Reading a nanobody's footprint, one mutation at a time

Only one tryptophan lies in the patch of target this nanobody was modelled against, and it shares that patch with a tyrosine, a phenylalanine and a run of prolines. Aromatic and greasy surface is a good foothold for a binder. Around it sit charged residues, a lysine at one edge and a glutamate at another, which call for partners of opposite charge. The target is a VRR-Nuc domain protein from a tailed bacteriophage, and VRR-Nuc domains belong to a family of nucleases. Nothing here was tested at the bench: the structures and the effects on binding are all model predictions.

Target sequence: MARTPEGKFQDALVKSLEDIFTDCLIQKNDANYRQGVPDLLILFRGKWALLEVKKSANEKPRPNQPYYVAWAQRNSYGAFIFPENRDQIVKELYDFFFDQNRRKDEISVQRSLEASG
Starting nanobody: QVQLVESGGGLVQPGGSLRLSCAASGFTLSDYWASWVRQAPGEGFEWVSSIDSDGDVYDGDSAKGRFTTSRDDAKNTLYLQMSNLQPEDTGVYYCATLEEPSSLRQRASWGQGTQVTVSS

Residues are numbered straight along each chain, not by an antibody scheme. The tryptophan is W71, and in the starting model the binder's framework residues F45 and W110 lay against it. The binder's W33, in CDR1, covered the target prolines P61, P63 and P66. D52 and D56, in CDR2, paired with K60, and CDR3 supplied most of the rest, including R105 and R107, which both paired with E92. Each mutant below was built on the best design so far, called the template.

The first mutant carried S35D, D56E and R107K. In the template, S35 (CDR1) only grazed the target's Y67, while D56 and R107 formed salt bridges with K60 and E92. Adding S35D, D56E and R107K to the binder should make binding much weaker. The model found no dependable placement for this mutant. D56E and R107K kept their charges, so the new acid near the aromatic Y67 is a reasonable suspect, though the three were not separated.

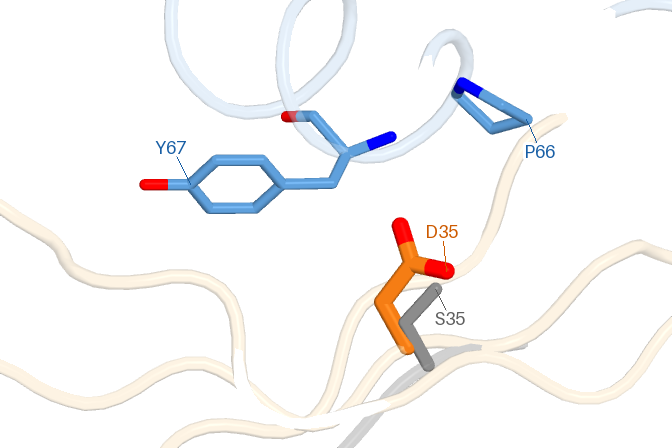
Close-up of S35D, with the old side chain gray, the new one orange and target residues P66 and Y67 blue. Each close-up shows one of several predicted models, with close polar atoms joined by dashes; a bond that most other predictions lack is treated as absent in the text.

Next came W33M, Q106L and A108Q. W33 covered the three prolines. In CDR3, Q106 lay against F80 and A108 against A70 and Q73, and the backbone of each bonded to Q73. For this binder, the trio was predicted to hinder binding severely, again with no trustworthy pose. Methionine is greasy but lacks tryptophan's broad aromatic face, which may have mattered, but the blame can't be divided.

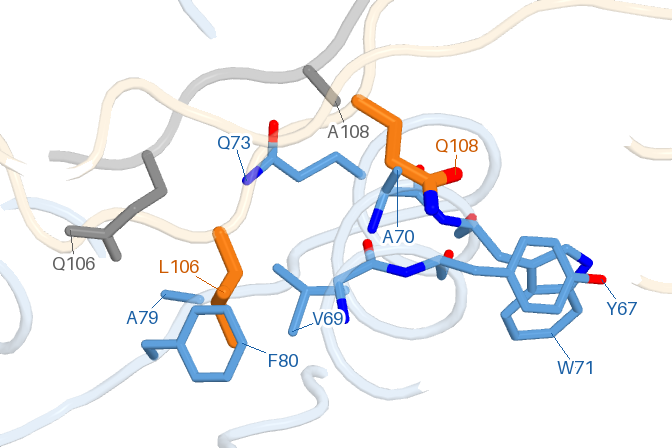
Q106L and A108Q, with the mutant laid onto the earlier pose, near target residues P66, Y67, V69, A70, W71, Q73, A79 and F80.

W33P then changed the CDR1 tryptophan alone, replacing the side chain that covered P61, P63 and P66. With W33P applied, binding to the target was presumably greatly reduced, and the model could not place the binder reliably. Proline is small and not aromatic, so it probably could not cover the target's prolines as tryptophan did.

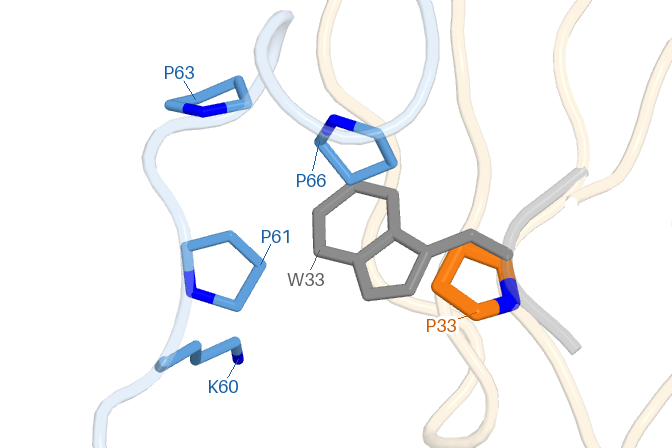
W33P, with the mutant laid onto the earlier pose, beside target residues K60, P61, P63 and P66.

Q106I was another single mutation, at the CDR3 glutamine that touched F80 and made a backbone hydrogen bond to Q73. The Q106I mutant was predicted to bind the target far less tightly than the template. It too had no settled pose, so there were no new contacts to read. The swap trades a polar side chain for a greasy one, and that loss of polarity may be the problem.

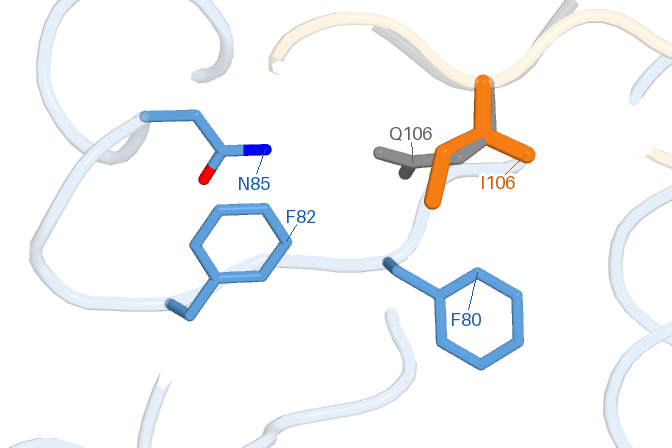
Close-up of Q106I with target residues F80, F82 and N85.

The next mutant combined Y32H, Y58N and P101S. Y32 (CDR1) had no lasting contact with the target, Y58 (CDR2) rested on P63, and P101 (CDR3) rested on P61. Seemingly, the mutant's affinity for the target, compared with that of the template, was higher, so all three mutations were carried forward. H32 still made no lasting contact and N58 stayed against P63. S101 gained a side-chain hydrogen bond to the backbone of A57, which proline's side chain could not have made. That bond may have helped, but the mutations were not tried apart.

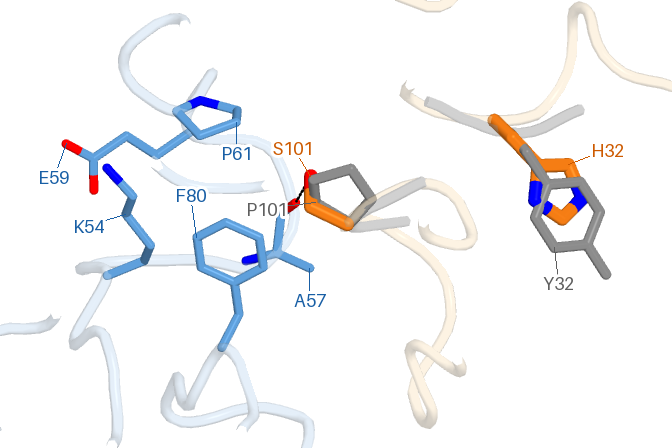
P101S and Y32H in close-up, with target residues K54, A57, E59, P61 and F80.

R107Y altered a CDR3 arginine that, in the new template, merely brushed Q73. Adding R107Y to the binder should make binding no different, so the template stayed as it was. Y107 touched Q73 and E92 just as lightly. Elsewhere, W33 reached Y67 but left P61, D54 gained a salt bridge with K60, W47 let go of P63, and S50 lost its side-chain bond to the backbone of P63. These gains and losses may roughly have cancelled.

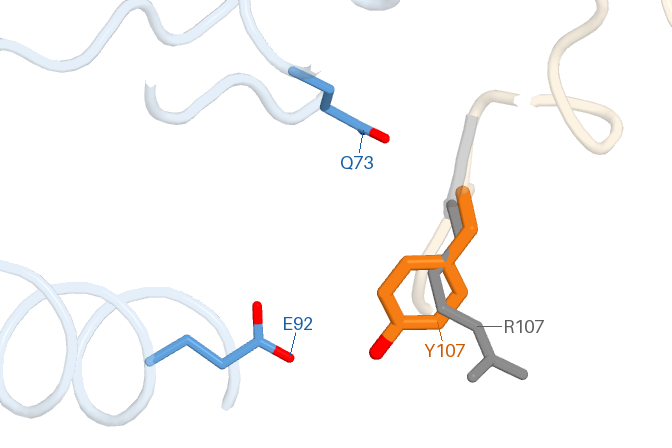
Close-up of R107Y with target residues Q73 and E92.

D54E, R105G and A108V came together. D54 (CDR2) lightly touched K60, R105 lay against E92 and paired with its charge, and A108 sat on A70 and Q73 with a backbone bond to Q73. For this binder, the combination was predicted to be a severe hindrance, with no dependable pose. Glycine has no side chain with which to answer E92, a likely part of the loss, but the other two mutations may share it.

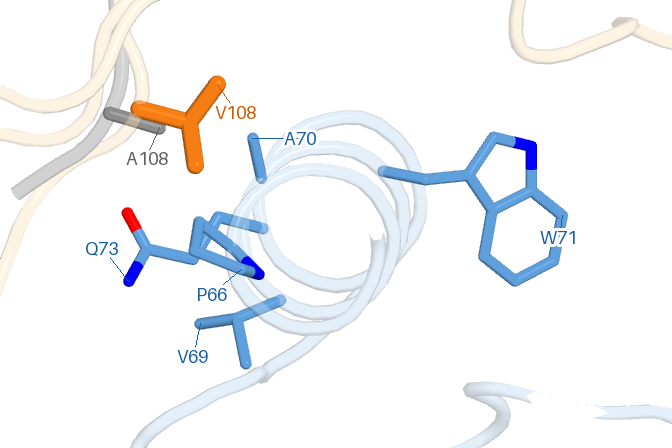
A108V, with the mutant laid onto the earlier pose, near target residues P66, V69, A70, W71 and Q73.

Q106L returned to the glutamine against F80, this time alone. With Q106L applied, binding to the target was presumably reduced, though not drastically. L106 kept both the contact with F80 and the backbone bond to Q73, while neighbouring L104 lost its backbone bond to N85. Leucine's own contacts don't explain the drop; the lost bond next door might.

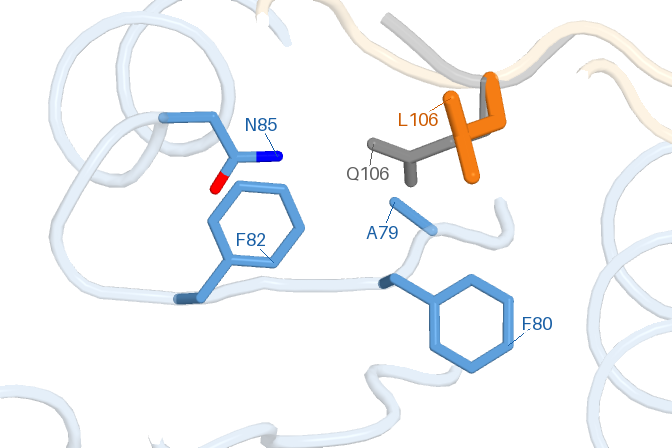
Close-up of Q106L with target residues A79, F80, F82 and N85.

D56F, Q106L and A108F followed. D56 held a salt bridge with K60, Q106 touched F80, and A108 lay against A70 and Q73. The mutant was predicted to bind the target far less tightly than the template, and the model gave no reliable pose. Q106L alone had cost less, so D56F, A108F or both probably added to the damage. Phenylalanine cannot pair with a lysine's charge, and it is far larger than alanine.

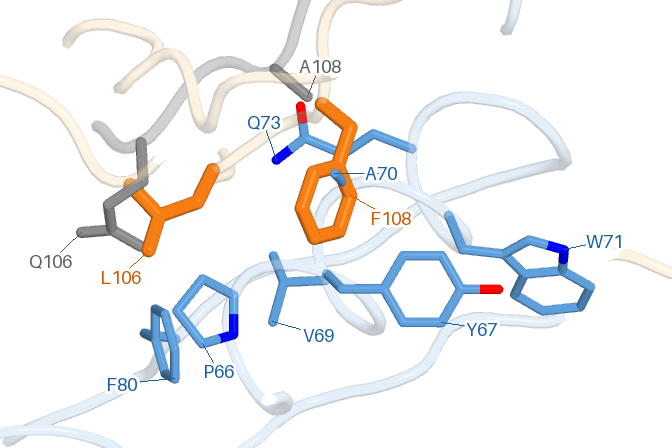
A108F and Q106L, with the mutant laid onto the earlier pose, near target residues P66, Y67, V69, A70, W71, Q73 and F80.

A96P, S102D and L104I were all in CDR3. A96 grazed A70, S102 had no steady partner, and L104 touched N85 and bonded to it through its backbone. Seemingly, the mutant's affinity for the target, compared with that of the template, was lower. P96 grazed Y67 and A70, D102 brushed A57, and I104 moved onto Q88, giving up the bond to N85. F45 also lost R74. The missing bond is a plausible cause, but no single mutation can be blamed.

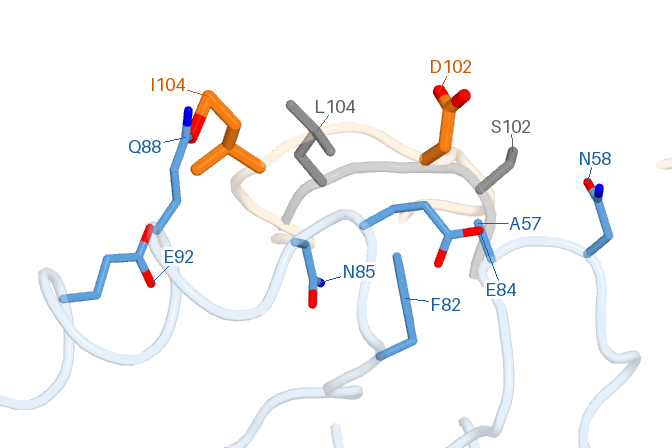
L104I and S102D in close-up, with target residues A57, N58, F82, E84, N85, Q88 and E92.

S35F put a large aromatic where the CDR1 serine had only skimmed Y67. Adding S35F to the binder should make binding no different, and the template was kept. F35 settled against P66 and Y67, as a greasy ring might, but W47 lost P63 and S50 lost its bond to that proline's backbone. The new contact may simply have paid for the old ones.

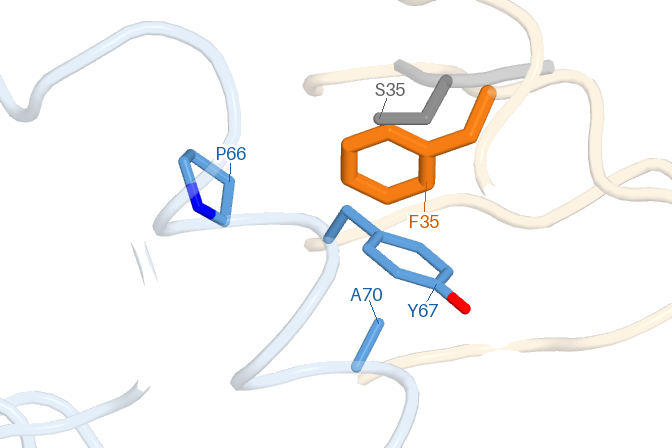
Close-up of S35F with target residues P66, Y67 and A70.

D54V, Q106E and A108L were tried together. D54 lightly touched K60, Q106 lay against F80, and A108 sat on A70 and Q73. For this binder, the three together were predicted to hinder binding badly, and no trustworthy pose emerged. Valine removes a negative charge near K60, which probably did not help, but the shares of the other two are unknown.

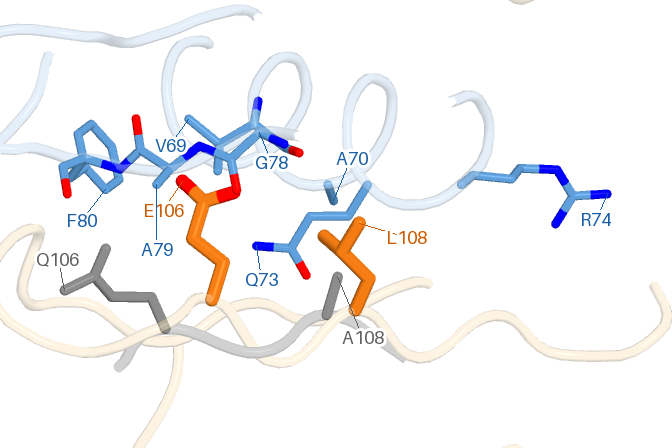
Q106E and A108L, with the mutant laid onto the earlier pose, near target residues V69, A70, Q73, R74, G78, A79 and F80.

L104G stripped the side chain from the CDR3 leucine that touched N85 and bonded to it through its backbone. With L104G applied, binding to the target was presumably enhanced, and the mutation joined the template. G104 only skimmed N85, Q88 and I89. Its neighbour R105, however, now reached Y77 and A79 and formed a side-chain bond to the backbone of G78, while keeping its salt bridge with E92. The smaller residue may have given the arginine more freedom.

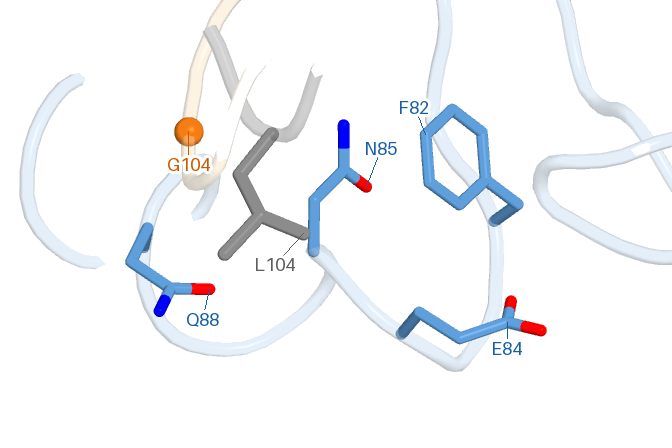
Close-up of L104G with target residues F82, E84, N85 and Q88.

R105K tested that arginine directly. R105 now lay against Q73, Y77, A79 and I89, bonded to the backbone of G78 and paired with E92. The R105K mutant was predicted to bind the target far less tightly than the template. The binder took up a different pose, in which K105 only grazed the target's Q35. Lysine keeps the positive charge but not arginine's broad, flat head, so charge alone was probably not enough.

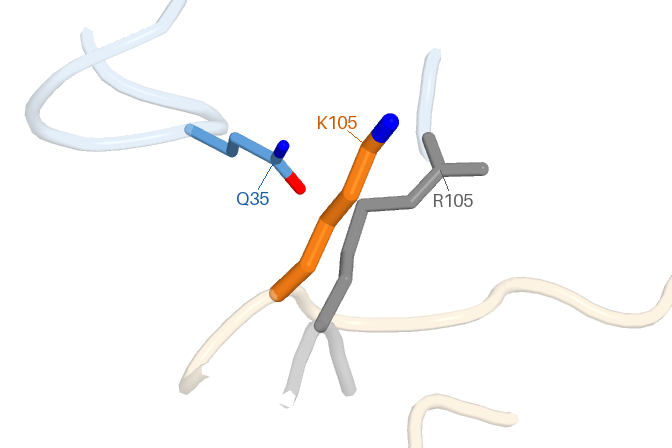
R105K, with the old binder laid onto the new pose, beside target residue Q35.

W33Y exchanged one aromatic for another in CDR1, where W33 now touched P61, P66 and F80. Seemingly, the mutant's affinity for the target, compared with that of the template, was far lower. The pose shifted, Y33 ended up against N64, and R105 lost its bond to G78. Tyrosine is aromatic but smaller and more polar, and probably could not fill tryptophan's place.

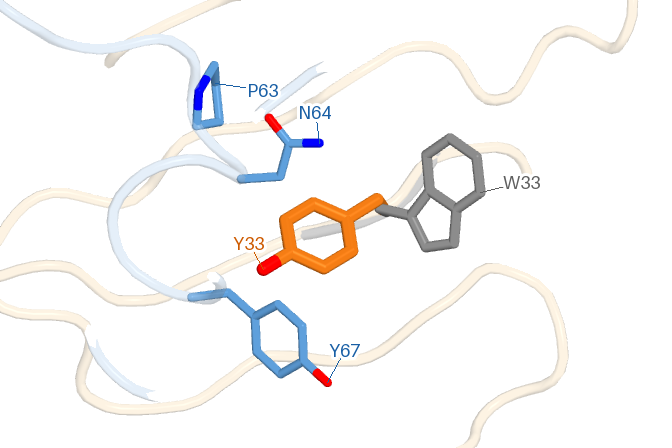
W33Y, with the old binder laid onto the new pose, near target residues P63, N64 and Y67.

W33I, R105N and R107H changed three contact residues at once: the tryptophan on P61, P66 and F80, the many-handed R105, and R107, which paired with E92 in this template. Adding these mutations to the binder should make binding much weaker. The model had no confidence in any placement. Asparagine is shorter than arginine and uncharged, so it could not replace the salt bridge, but the three effects remain tangled.

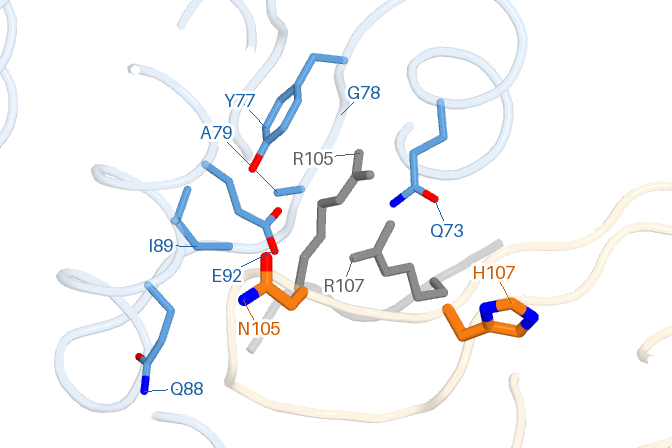
R105N and R107H, with the mutant laid onto the earlier pose, near target residues Q73, Y77, G78, A79, Q88, I89 and E92.

D54S, T97Q and G104S came next. D54 now held a salt bridge with K60, T97 (CDR3) grazed A70, and G104 skimmed N85, Q88 and I89. For this binder, the set was predicted to hinder binding greatly. None of the new residues kept a steady contact, the pose shifted, and W33 lost F80, F45 lost R74 and R105 lost its bond to G78. Serine has no charge to offer K60, which may be part of the cause.

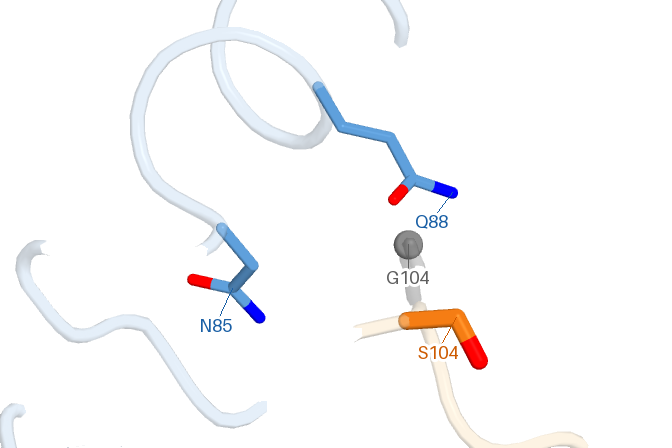
Close-up of G104S with target residues N85 and Q88.

L98Y, Q106I and A108P were all in CDR3. L98 lay against P66, V69 and F80, Q106 against F80, and A108 against A70 and Q73. With the three applied, binding to the target was presumably greatly reduced. In a shifted pose, Y98 met P66, Y67 and A70, and I106 met P66, V69, A70 and F80 while keeping its backbone bond to Q73. P108 kept only A70, and F45 lost W71 and R74. W33 gained K60, P63 and a side-chain bond to the backbone of P61, but lost F80. New contacts evidently did not make up for the displaced ones.

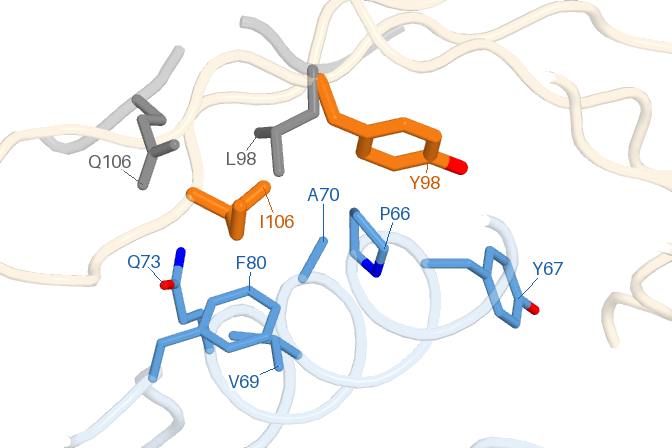
Q106I and L98Y, with the old binder laid onto the new pose, near target residues P66, Y67, V69, A70, Q73 and F80.

D54T, G104Y and A108H replaced the acid paired with K60, the glycine skimming N85, Q88 and I89, and the alanine on A70 and Q73. The mutant was predicted to bind the target far less tightly than the template. T54 lost K60 and F45 lost R74. Y104 lay against Q88, and H108 even gained R74 and a side-chain bond to Q73. Losing the charge pair may outweigh those gains, but the contacts don't settle it.

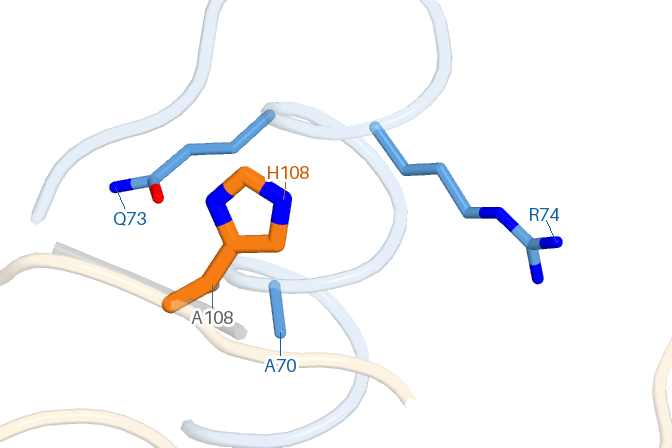
Close-up of A108H with target residues A70, Q73 and R74.

The best design therefore carried Y32H, Y58N, P101S and L104G, and was predicted to bind far better than the starting nanobody.

Final nanobody: QVQLVESGGGLVQPGGSLRLSCAASGFTLSDHWASWVRQAPGEGFEWVSSIDSDGDVNDGDSAKGRFTTSRDDAKNTLYLQMSNLQPEDTGVYYCATLEESSSGRQRASWGQGTQVTVSS

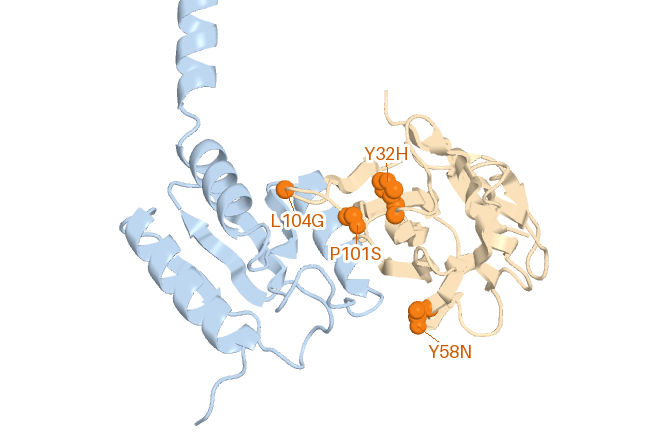
The whole final complex, with the target pale blue, the binder pale orange and the side chains that differ from the start shown as orange spheres.

What does this target want from a binder? The predictions favor a tryptophan at position 33, over P61, P66 and F80. Proline and tyrosine each failed there alone, and methionine and isoleucine failed in company. They favor arginine at 105, where it can meet E92, the backbone of G78 and the surface around Y77 and A79; lysine was a poor stand-in. Glutamine at 106 also looks worth keeping, since leucine alone was worse and isoleucine alone much worse.

Position 104 seems to want very little bulk. Glycine beat leucine outright, while isoleucine, serine and tyrosine appeared only in losing combinations. An acid in CDR2 suits K60, and every mutant that replaced D54 fared badly, though never on its own. The same doubt covers A108: every larger residue tried there came with other mutations, so keeping it small is cautious advice, not a proven rule. L98, F45 and W110 supply greasy contacts around F80 and W71 that look sensible to preserve.

Some places are more forgiving. Phenylalanine at 35 and tyrosine at 107 changed little, whereas an acid at 35 came with a large loss in a group. The thing to avoid is trading a well-placed contact for a merely similar residue: in these predictions, neither shared charge nor shared aromaticity was enough.